Side-chain replacements in a minibinder against a UspA-family universal stress protein

The starting design was a 70-residue minibinder with four strands followed by a helix, modelled against a nucleotide-binding universal stress protein of the UspA family. None of the designs was made or assayed, and all structures and binding effects are computed.

Target sequence: MYTDILLPTDGTKGTKRAVAHAVELAAAHDATLHALYVVDTGQMGFVAIPGDIGETKDRLKKRGETVLGDVVADAEAAGVDCVTTVASGIPEEEILEYVDEHHVDLIVMGKRGMLDPDRHLLGSTTNRVLKQTGIPVQAV

Starting binder sequence: GVDVEVLKDKDDNFYFVDVYDEDDDELLLAIVDYYPDTNNLEIVVARSYSELKRFESEKSELIKLIKEKL

Modelled complex:
């Protein structure tokens, strides 16, 4: 019986199945769904202009709020209590810190996310979380 | 070509738009903001410098695709 399920999501197509699965599991277990969006400060792709780094972070944080708002709507439709967090940092570090701080007992995450071009392998964040966590992970 | 997926902020008059490769619909190439009031597009992040330059030069084509999805 899971009580606290963590869903890291970046709002991309690669994570949509994980969102649906996490909501269904939280409903089935009467668990709290923790939805986490990480603005990836370690691997952000190309930021074109000095000074735009701060603005880019602010825009991505706002995107994260929109993404997580959609997860909350899905959770509410399913009768699931959902809490949301937008964090900045290295995604696997933020995920693992969240697990410890909030006593998460299951992680549900996408096999791939942003900047994960290889369809035959787990994405870099998912692979790093799987290798470093002591709790169950479902990669969907 | 590319495919776009439009997200909308509930409280603002603009759209976050994810830009995907046409042949690999899980390959994100860029995230852009679209402002309908001014018909303007700003690139937030791109996968590479090459894609940043591509989409800067293709703003009108991207705007057309975005409007088709709205």
């Amino acid at each position: 019986m899971y009580t606290d399920i963590l869903l890291p999501t970046d709002g991309t197509k690669g994570t949509k199945r994980a969102v649906a699965h996490a909501v269904e599991l939280a409903a089935a277990h009467d668990a709290t769904l923790h939805a986490l969006y990480v603005v990836d400060t370690g691997q952000m792709g190309f930021v074109a202009i000095p000074g735009d780094i701060g603005e880019t972070k602010d825009r991505l944080k706002k995107r994260g709020e929109t993404v997580l708002g959609d997860v909350v709507a899905d959770a509410e439709a399913a009768g699931v209590d959902c809490v949301t967090t937008v964090a900045s940092g290295i995604p696997e570090e933020e995920i693992l810190e969240y697990v410890d701080e909030h006593h998460v007992d299951l992680i549900v995450m996408g096999k791939r996310g942003m900047l994960d071009p290889d369809r035959h392998l787990l994405g870099s964040t998912t692979n790093r979380v799987l290798k470093q966590t002591g709790i169950p992970v479902q990669a969907v | 070509g590319v495919d776009v997926e439009v997200l909308k902020d509930k409280d603002d008059n603009f759209y976050f738009v994810d830009v995907y490769d046409e042949d690999d619909d899980e390959l994100l190439l860029a995230i852009v903001d679209y402002y309908p009031d001014t018909n303007n597009l700003e690139i937030v992040v791109a996968r590479s410098y090459s894609e940043l330059k591509r989409f800067e030069s293709e703003k009108s084509e991207l705007i057309k695709l975005i409007k088709e999805k709205l």

The binder's strands lay against a largely basic surface. Binder E5, D18 and E26 formed salt bridges with target K16, R63 and R17/R112, respectively, while binder D33 and E42 paired with target R59. Binder F16 rested on target K62 and R63, Y20 on target T12 and K13, and L28 and I31 on target M114. The end of strand 4 and the helix met a nonpolar stretch of the target around F46 and A48. Each trial was compared with the template, the best design up to that point.

1. K8T+F16W+L52F was predicted to weaken binding. On strand 2, W16 retained the contacts with target K62 and R63 and spread to R59 and T66, but binder F14 lost its contact with target K62. In the helix, F52 moved from target A48 to V47 and P50, while loop position 8 only grazed target T66 with either side chain. The larger rings may have reached further at the expense of the existing fit.

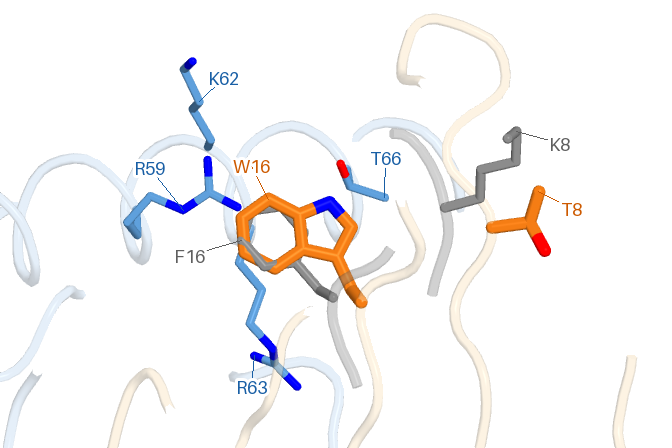
F16W and K8T near target R59, K62, R63 and T66, with old side chains gray, new ones orange and target residues blue. The close-ups each come from a single predicted structure, whose polar contacts are dashed; a bond that most other predictions lack is treated as absent in the text.

2. With F16V+D33K+L52V, predicted affinity was lower. The small V16 touched target R63 but no longer K62, and V52 exchanged target A48 for I49. On strand 3, K33 put a positive charge beside target R59, where the aspartate had formed a salt bridge. Repulsion and reduced packing were both plausible causes.

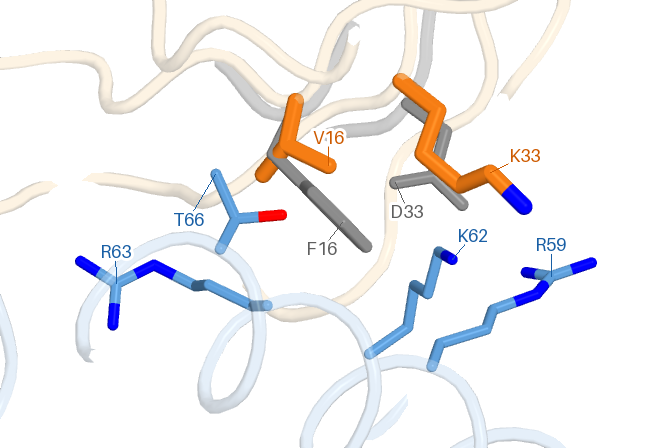
F16V and D33K with target R59, K62, R63 and T66.

3. K10N+D33E ranked better and became the template. Loop position 10 had no stable target contact before or after. E33 preserved the salt bridge to target R59, and a close approach between the binder's own E42 and E55 or a like-charged group was no longer seen. The extra methylene of glutamate may have let the carboxylate meet the arginine more comfortably, although a contribution from K10N could not be excluded.

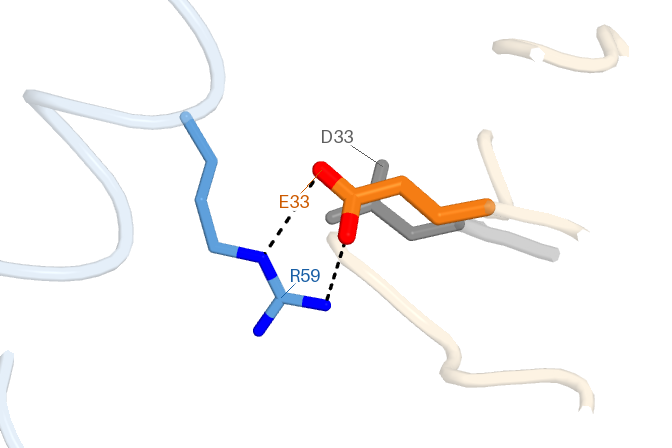
D33E beside target R59.

4. Predicted binding was greatly reduced by D9E+L29S, and the complex could not be modelled with confidence. In the template, loop residue D9 lay near the like-charged target D70, and L29 on strand 3 only brushed target F46. Glutamate retained the negative charge, and serine removed a hydrophobic side chain that may have supported the binder's fold. Without a reliable pose, neither explanation could be checked.

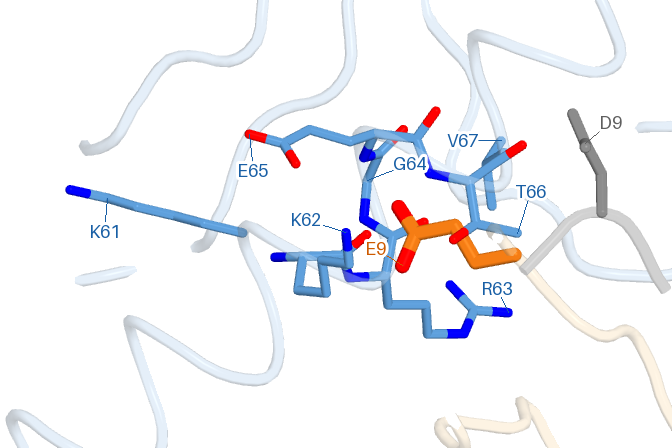
D9E laid onto the earlier design's pose, near target K62, R63, T66 and V67.

5. E5D+D9S+D37K gave higher predicted affinity and was carried forward as the new template. Where D9 had faced target D70 with the same charge, S9 made side-chain and backbone hydrogen bonds with it. On strand 1, D5 kept the packing on target K13 and the salt bridge to K16, while loop position 37 remained off the interface. Binder A46 also gained a backbone hydrogen bond to target A48, against which binder Y49 and L52 now packed. Trading repulsion for hydrogen bonding was the likeliest source of the gain, though D9S was not tried alone.

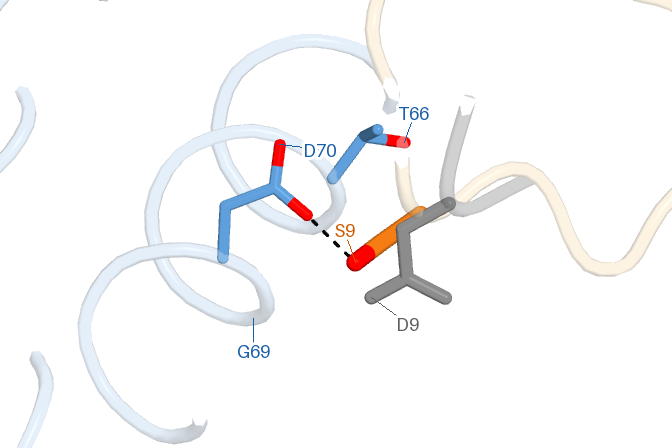
D9S with target T66, G69 and D70.

6. The predicted effect of F16L+L52A was strongly negative. L16 contacted target R63 and T66 but gave up K62, and A52 lost the leucine's packing on target A48 and P50. Binder A46 and Y49 also let go of target A48. Alanine was probably too short to hold the helix against this nonpolar loop, compounding the loss of the ring at position 16.

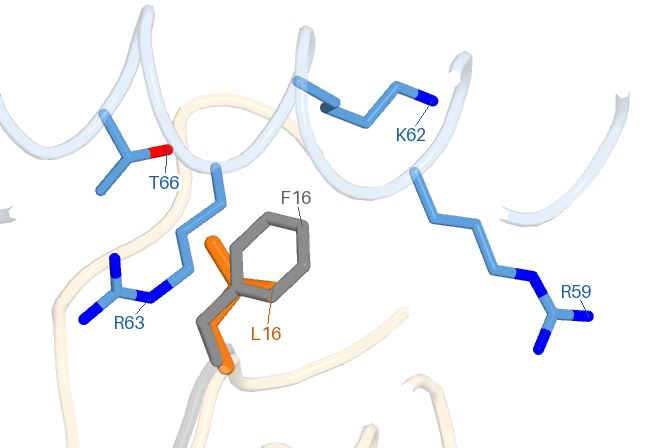
F16L among target R59, K62, R63 and T66.

7. L28V+I43A ranked worse than the template. In its loop, V28 still touched target M114 and added T12. On strand 4, A43 packed on target I49, whereas the isoleucine had only skimmed target P50 and R59. Binder A46 and Y49 switched from target A48 to V47, suggesting that the smaller side chains had shifted the fit along that loop.

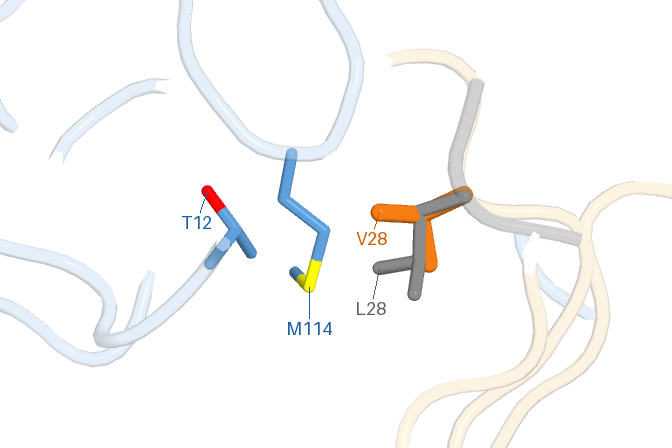
L28V next to target T12 and M114.

8. Y20R+D24I was predicted to weaken binding greatly. On strand 2, Y20 had packed on target K13 and hydrogen-bonded to its backbone; R20 instead brought a like charge near that lysine and leaned on target M114. Loop residue I24 still packed on target R119 but could not reproduce the aspartate's salt bridges to R112 and R119. Both replacements made the binder more positive opposite a basic surface, a probable reason for the decline.

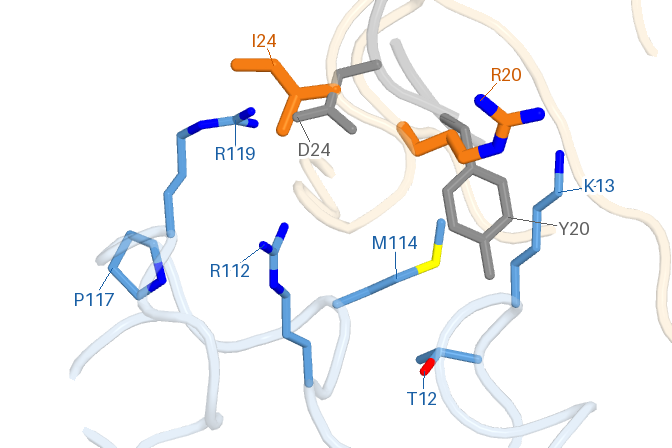
Y20R and D24I with target K13, R112, M114 and R119.

9. For L27I+E56N, predicted binding was reduced. Loop residue L27 had been at the fringe of target R112 and helix residue E56 at the fringe of target P50, and neither replacement kept a stable contact. The salt bridge from binder D24 to target R112 was lost, as were the contacts of binder A46 and Y49 with target A48. The marginal contacts at the replaced positions did little to explain this.

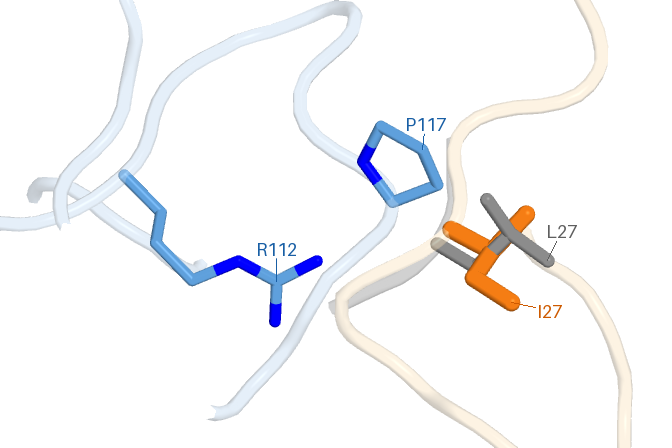
L27I near target R112 and P117.

10. F16Y+Y20W ranked far worse. Y16 maintained the packing on target K62 and R63 and added packing and a hydrogen bond to target R59 through that residue's backbone. W20 lay on target T12 and K13 but lacked the tyrosine's hydrogen bond to the K13 backbone. The salt bridges from binder D24 to target R112 and from binder E26 to target R17 also disappeared. Aromatic character alone was apparently insufficient to preserve the fit.

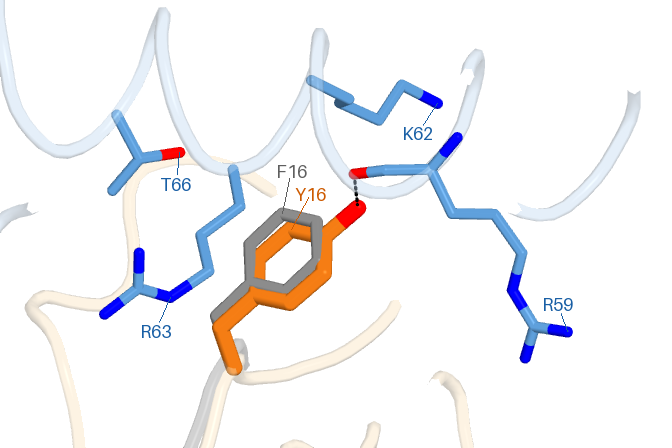
F16Y with target R59, K62, R63 and T66.

11. Predicted affinity was much lower with Y20R+R47Q. R20 again sat near the positive charge of target K13, without the tyrosine's packing or hydrogen bond. Binder loop residue R47 had lightly touched target F46 to A48, M114, L115 and P117, whereas Q47 grazed only F46, and binder A46 lost its hydrogen bond to target A48. Since trial 8 shared Y20R, that replacement was the stronger suspect.

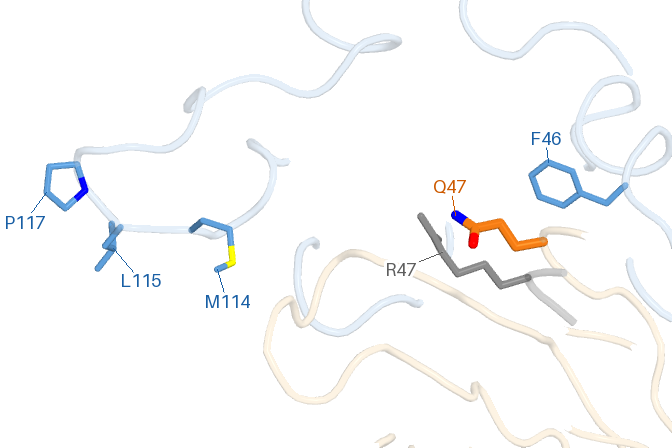
R47Q near target F46, M114, L115 and P117.

12. S9A+F16L+E33L had a negative predicted effect. A9, lacking a hydroxyl, lost its hold on target D70, and L16 again traded target K62 for T66. L33 packed against target R59 but could not pair with its charge. The decline was smaller than in trial 6, which also contained F16L, hinting that L52A had contributed there.

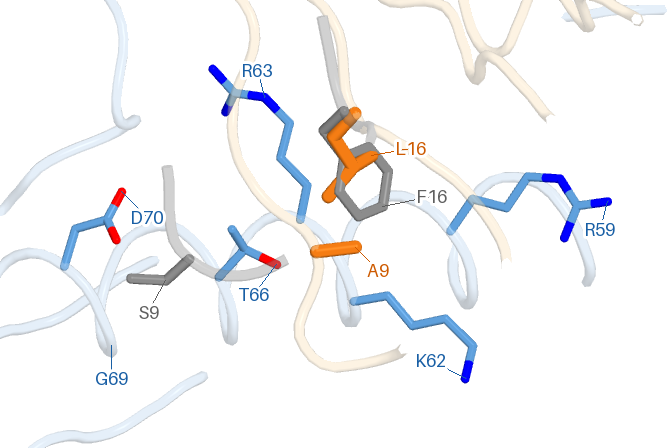
F16L and S9A with target K62, R63, T66 and D70.

13. L7F+R47S was predicted to weaken binding, and the binder shifted on the target. Loop residue F7 added target V67 to the leucine's contacts with R63 and T66, while S47 retained only a glancing contact with target F46. Binder N10 gained a hydrogen bond to target T66, but binder A46 and Y49 left target A48. The bulkier ring or the loss of the arginine's reach could have caused the movement.

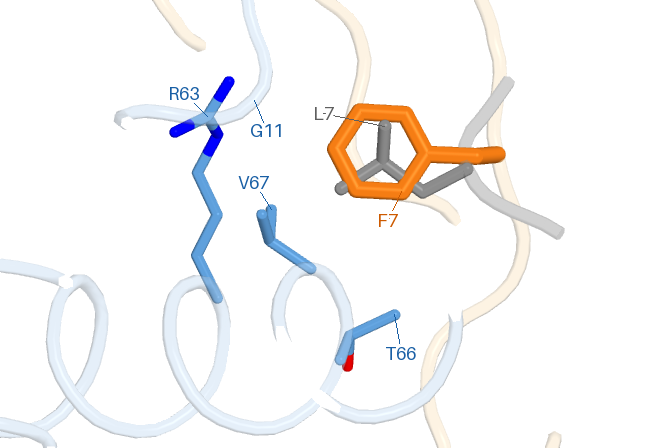
L7F with target G11, R63, T66 and V67.

14. Predicted affinity was lower for L28M+I43L. M28 touched target T12 as well as M114, and L43 gained packing on target I49 and a backbone hydrogen bond with target R59. However, binder E26 and E42 lost their salt bridges to target R17 and R59, respectively. The new contacts apparently did not compensate for those charge pairs.

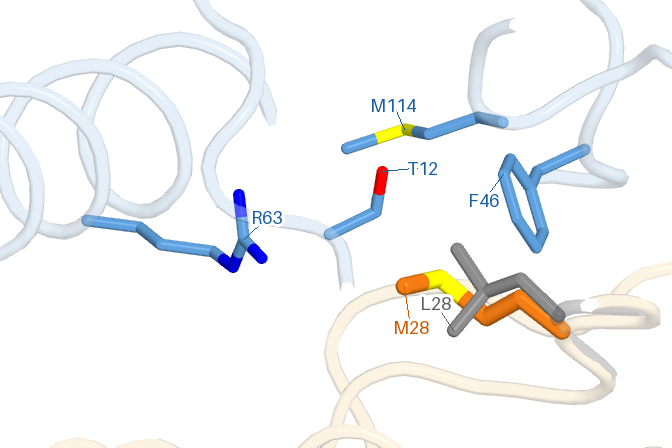
L28M among target T12, F46, R63 and M114.

15. D18W+Y49L greatly reduced predicted binding and altered the pose. On strand 2, W18 packed on target G11, R63 and V67, in place of the aspartate's salt bridge to R63. In the helix, L49 lost the tyrosine's contact with target A48. Binder L7 also left target R63, and binder I31 left target M114. A bulky, neutral indole in a site that had held a small acid may have displaced the sheet.

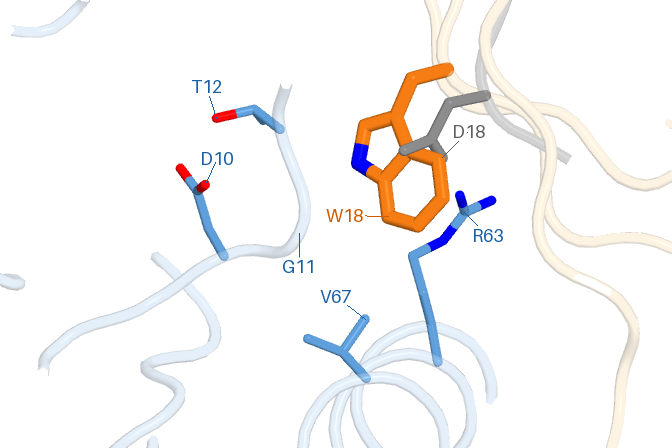
D18W with target G11, T12, R63 and V67.

16. The predicted effect of Y20H+E33D+E56Q was strongly negative, again with a shifted pose. H20 made no stable target contact, and Q56 lost the faint contact with target P50. D33 still paired with target R59, while binder D5 changed partners from target K16 to K13. Histidine was probably too short to reach the K13 backbone as the tyrosine hydroxyl could.

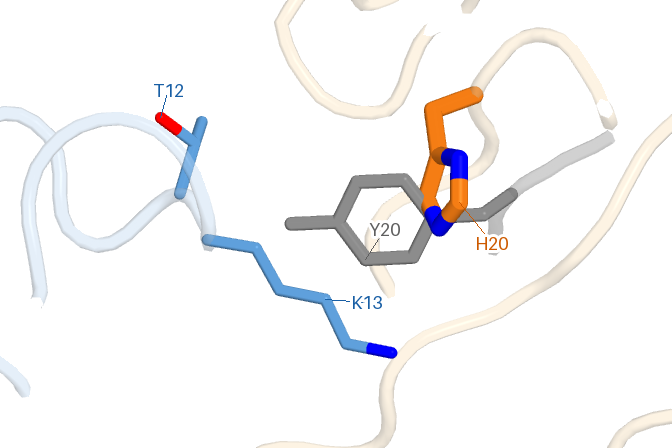
Y20H near target T12 and K13.

17. L28V+E33D ranked far worse. V28 left target M114 for T12 and L115. D33 kept the salt bridge to target R59, but binder V44 lost its packing on that arginine, and binder E26 lost its salt bridge to target R112. The drop exceeded that of trial 7, which shared L28V. Together with trial 3, this suggested a preference for the longer acid at position 33.

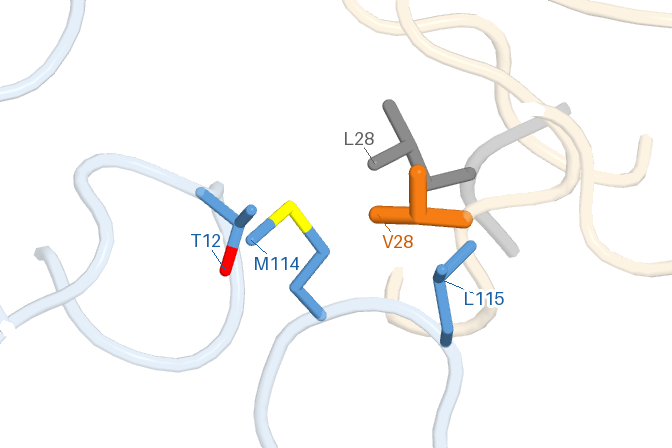
L28V with target T12, M114 and L115.

The best design overall was that of trial 5, carrying E5D+D9S+K10N+D33E+D37K. It ranked far better than the starting design, and its interface was predicted with confidence.

Final binder sequence: GVDVDVLKSNDDNFYFVDVYDEDDDELLLAIVEYYPKTNNLEIVVARSYSELKRFESEKSELIKLIKEKL

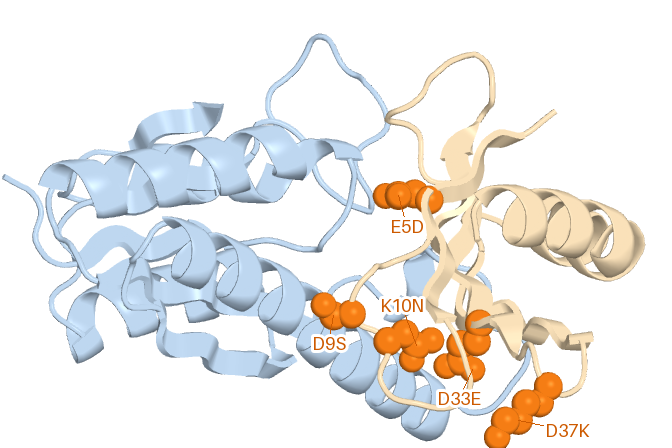
The final complex, with the target pale blue, the binder pale orange and side chains that differ from the start shown as orange spheres.

Because replacements were always combined, the preferences at single positions remained inferences. The predictions favored a binder that met the target's basic residues with acids: D3 and D5 at target K13 and K16, D18 at target R63, D24 and E26 at target R17, R112 and R119, and E33 and E42 at target R59. Opposite the acidic target D70, they favored a small, neutral hydrogen-bonding residue, serine at binder position 9.

Among packing residues, the predictions favored binder Y20 against target K13, F16 across target K62 and R63, L28 on target M114, and Y49 and L52 on the target loop around A48. Every variant that replaced Y20 ranked far worse, and no larger or smaller residue tried at positions 16, 28 or 52 appeared in an improved design. The features to avoid, on these predictions, were positive charge beside target K13 or R59, negative charge beside target D70, and added bulk that gained local contacts while disturbing the salt bridges or the binder's hold on target A48.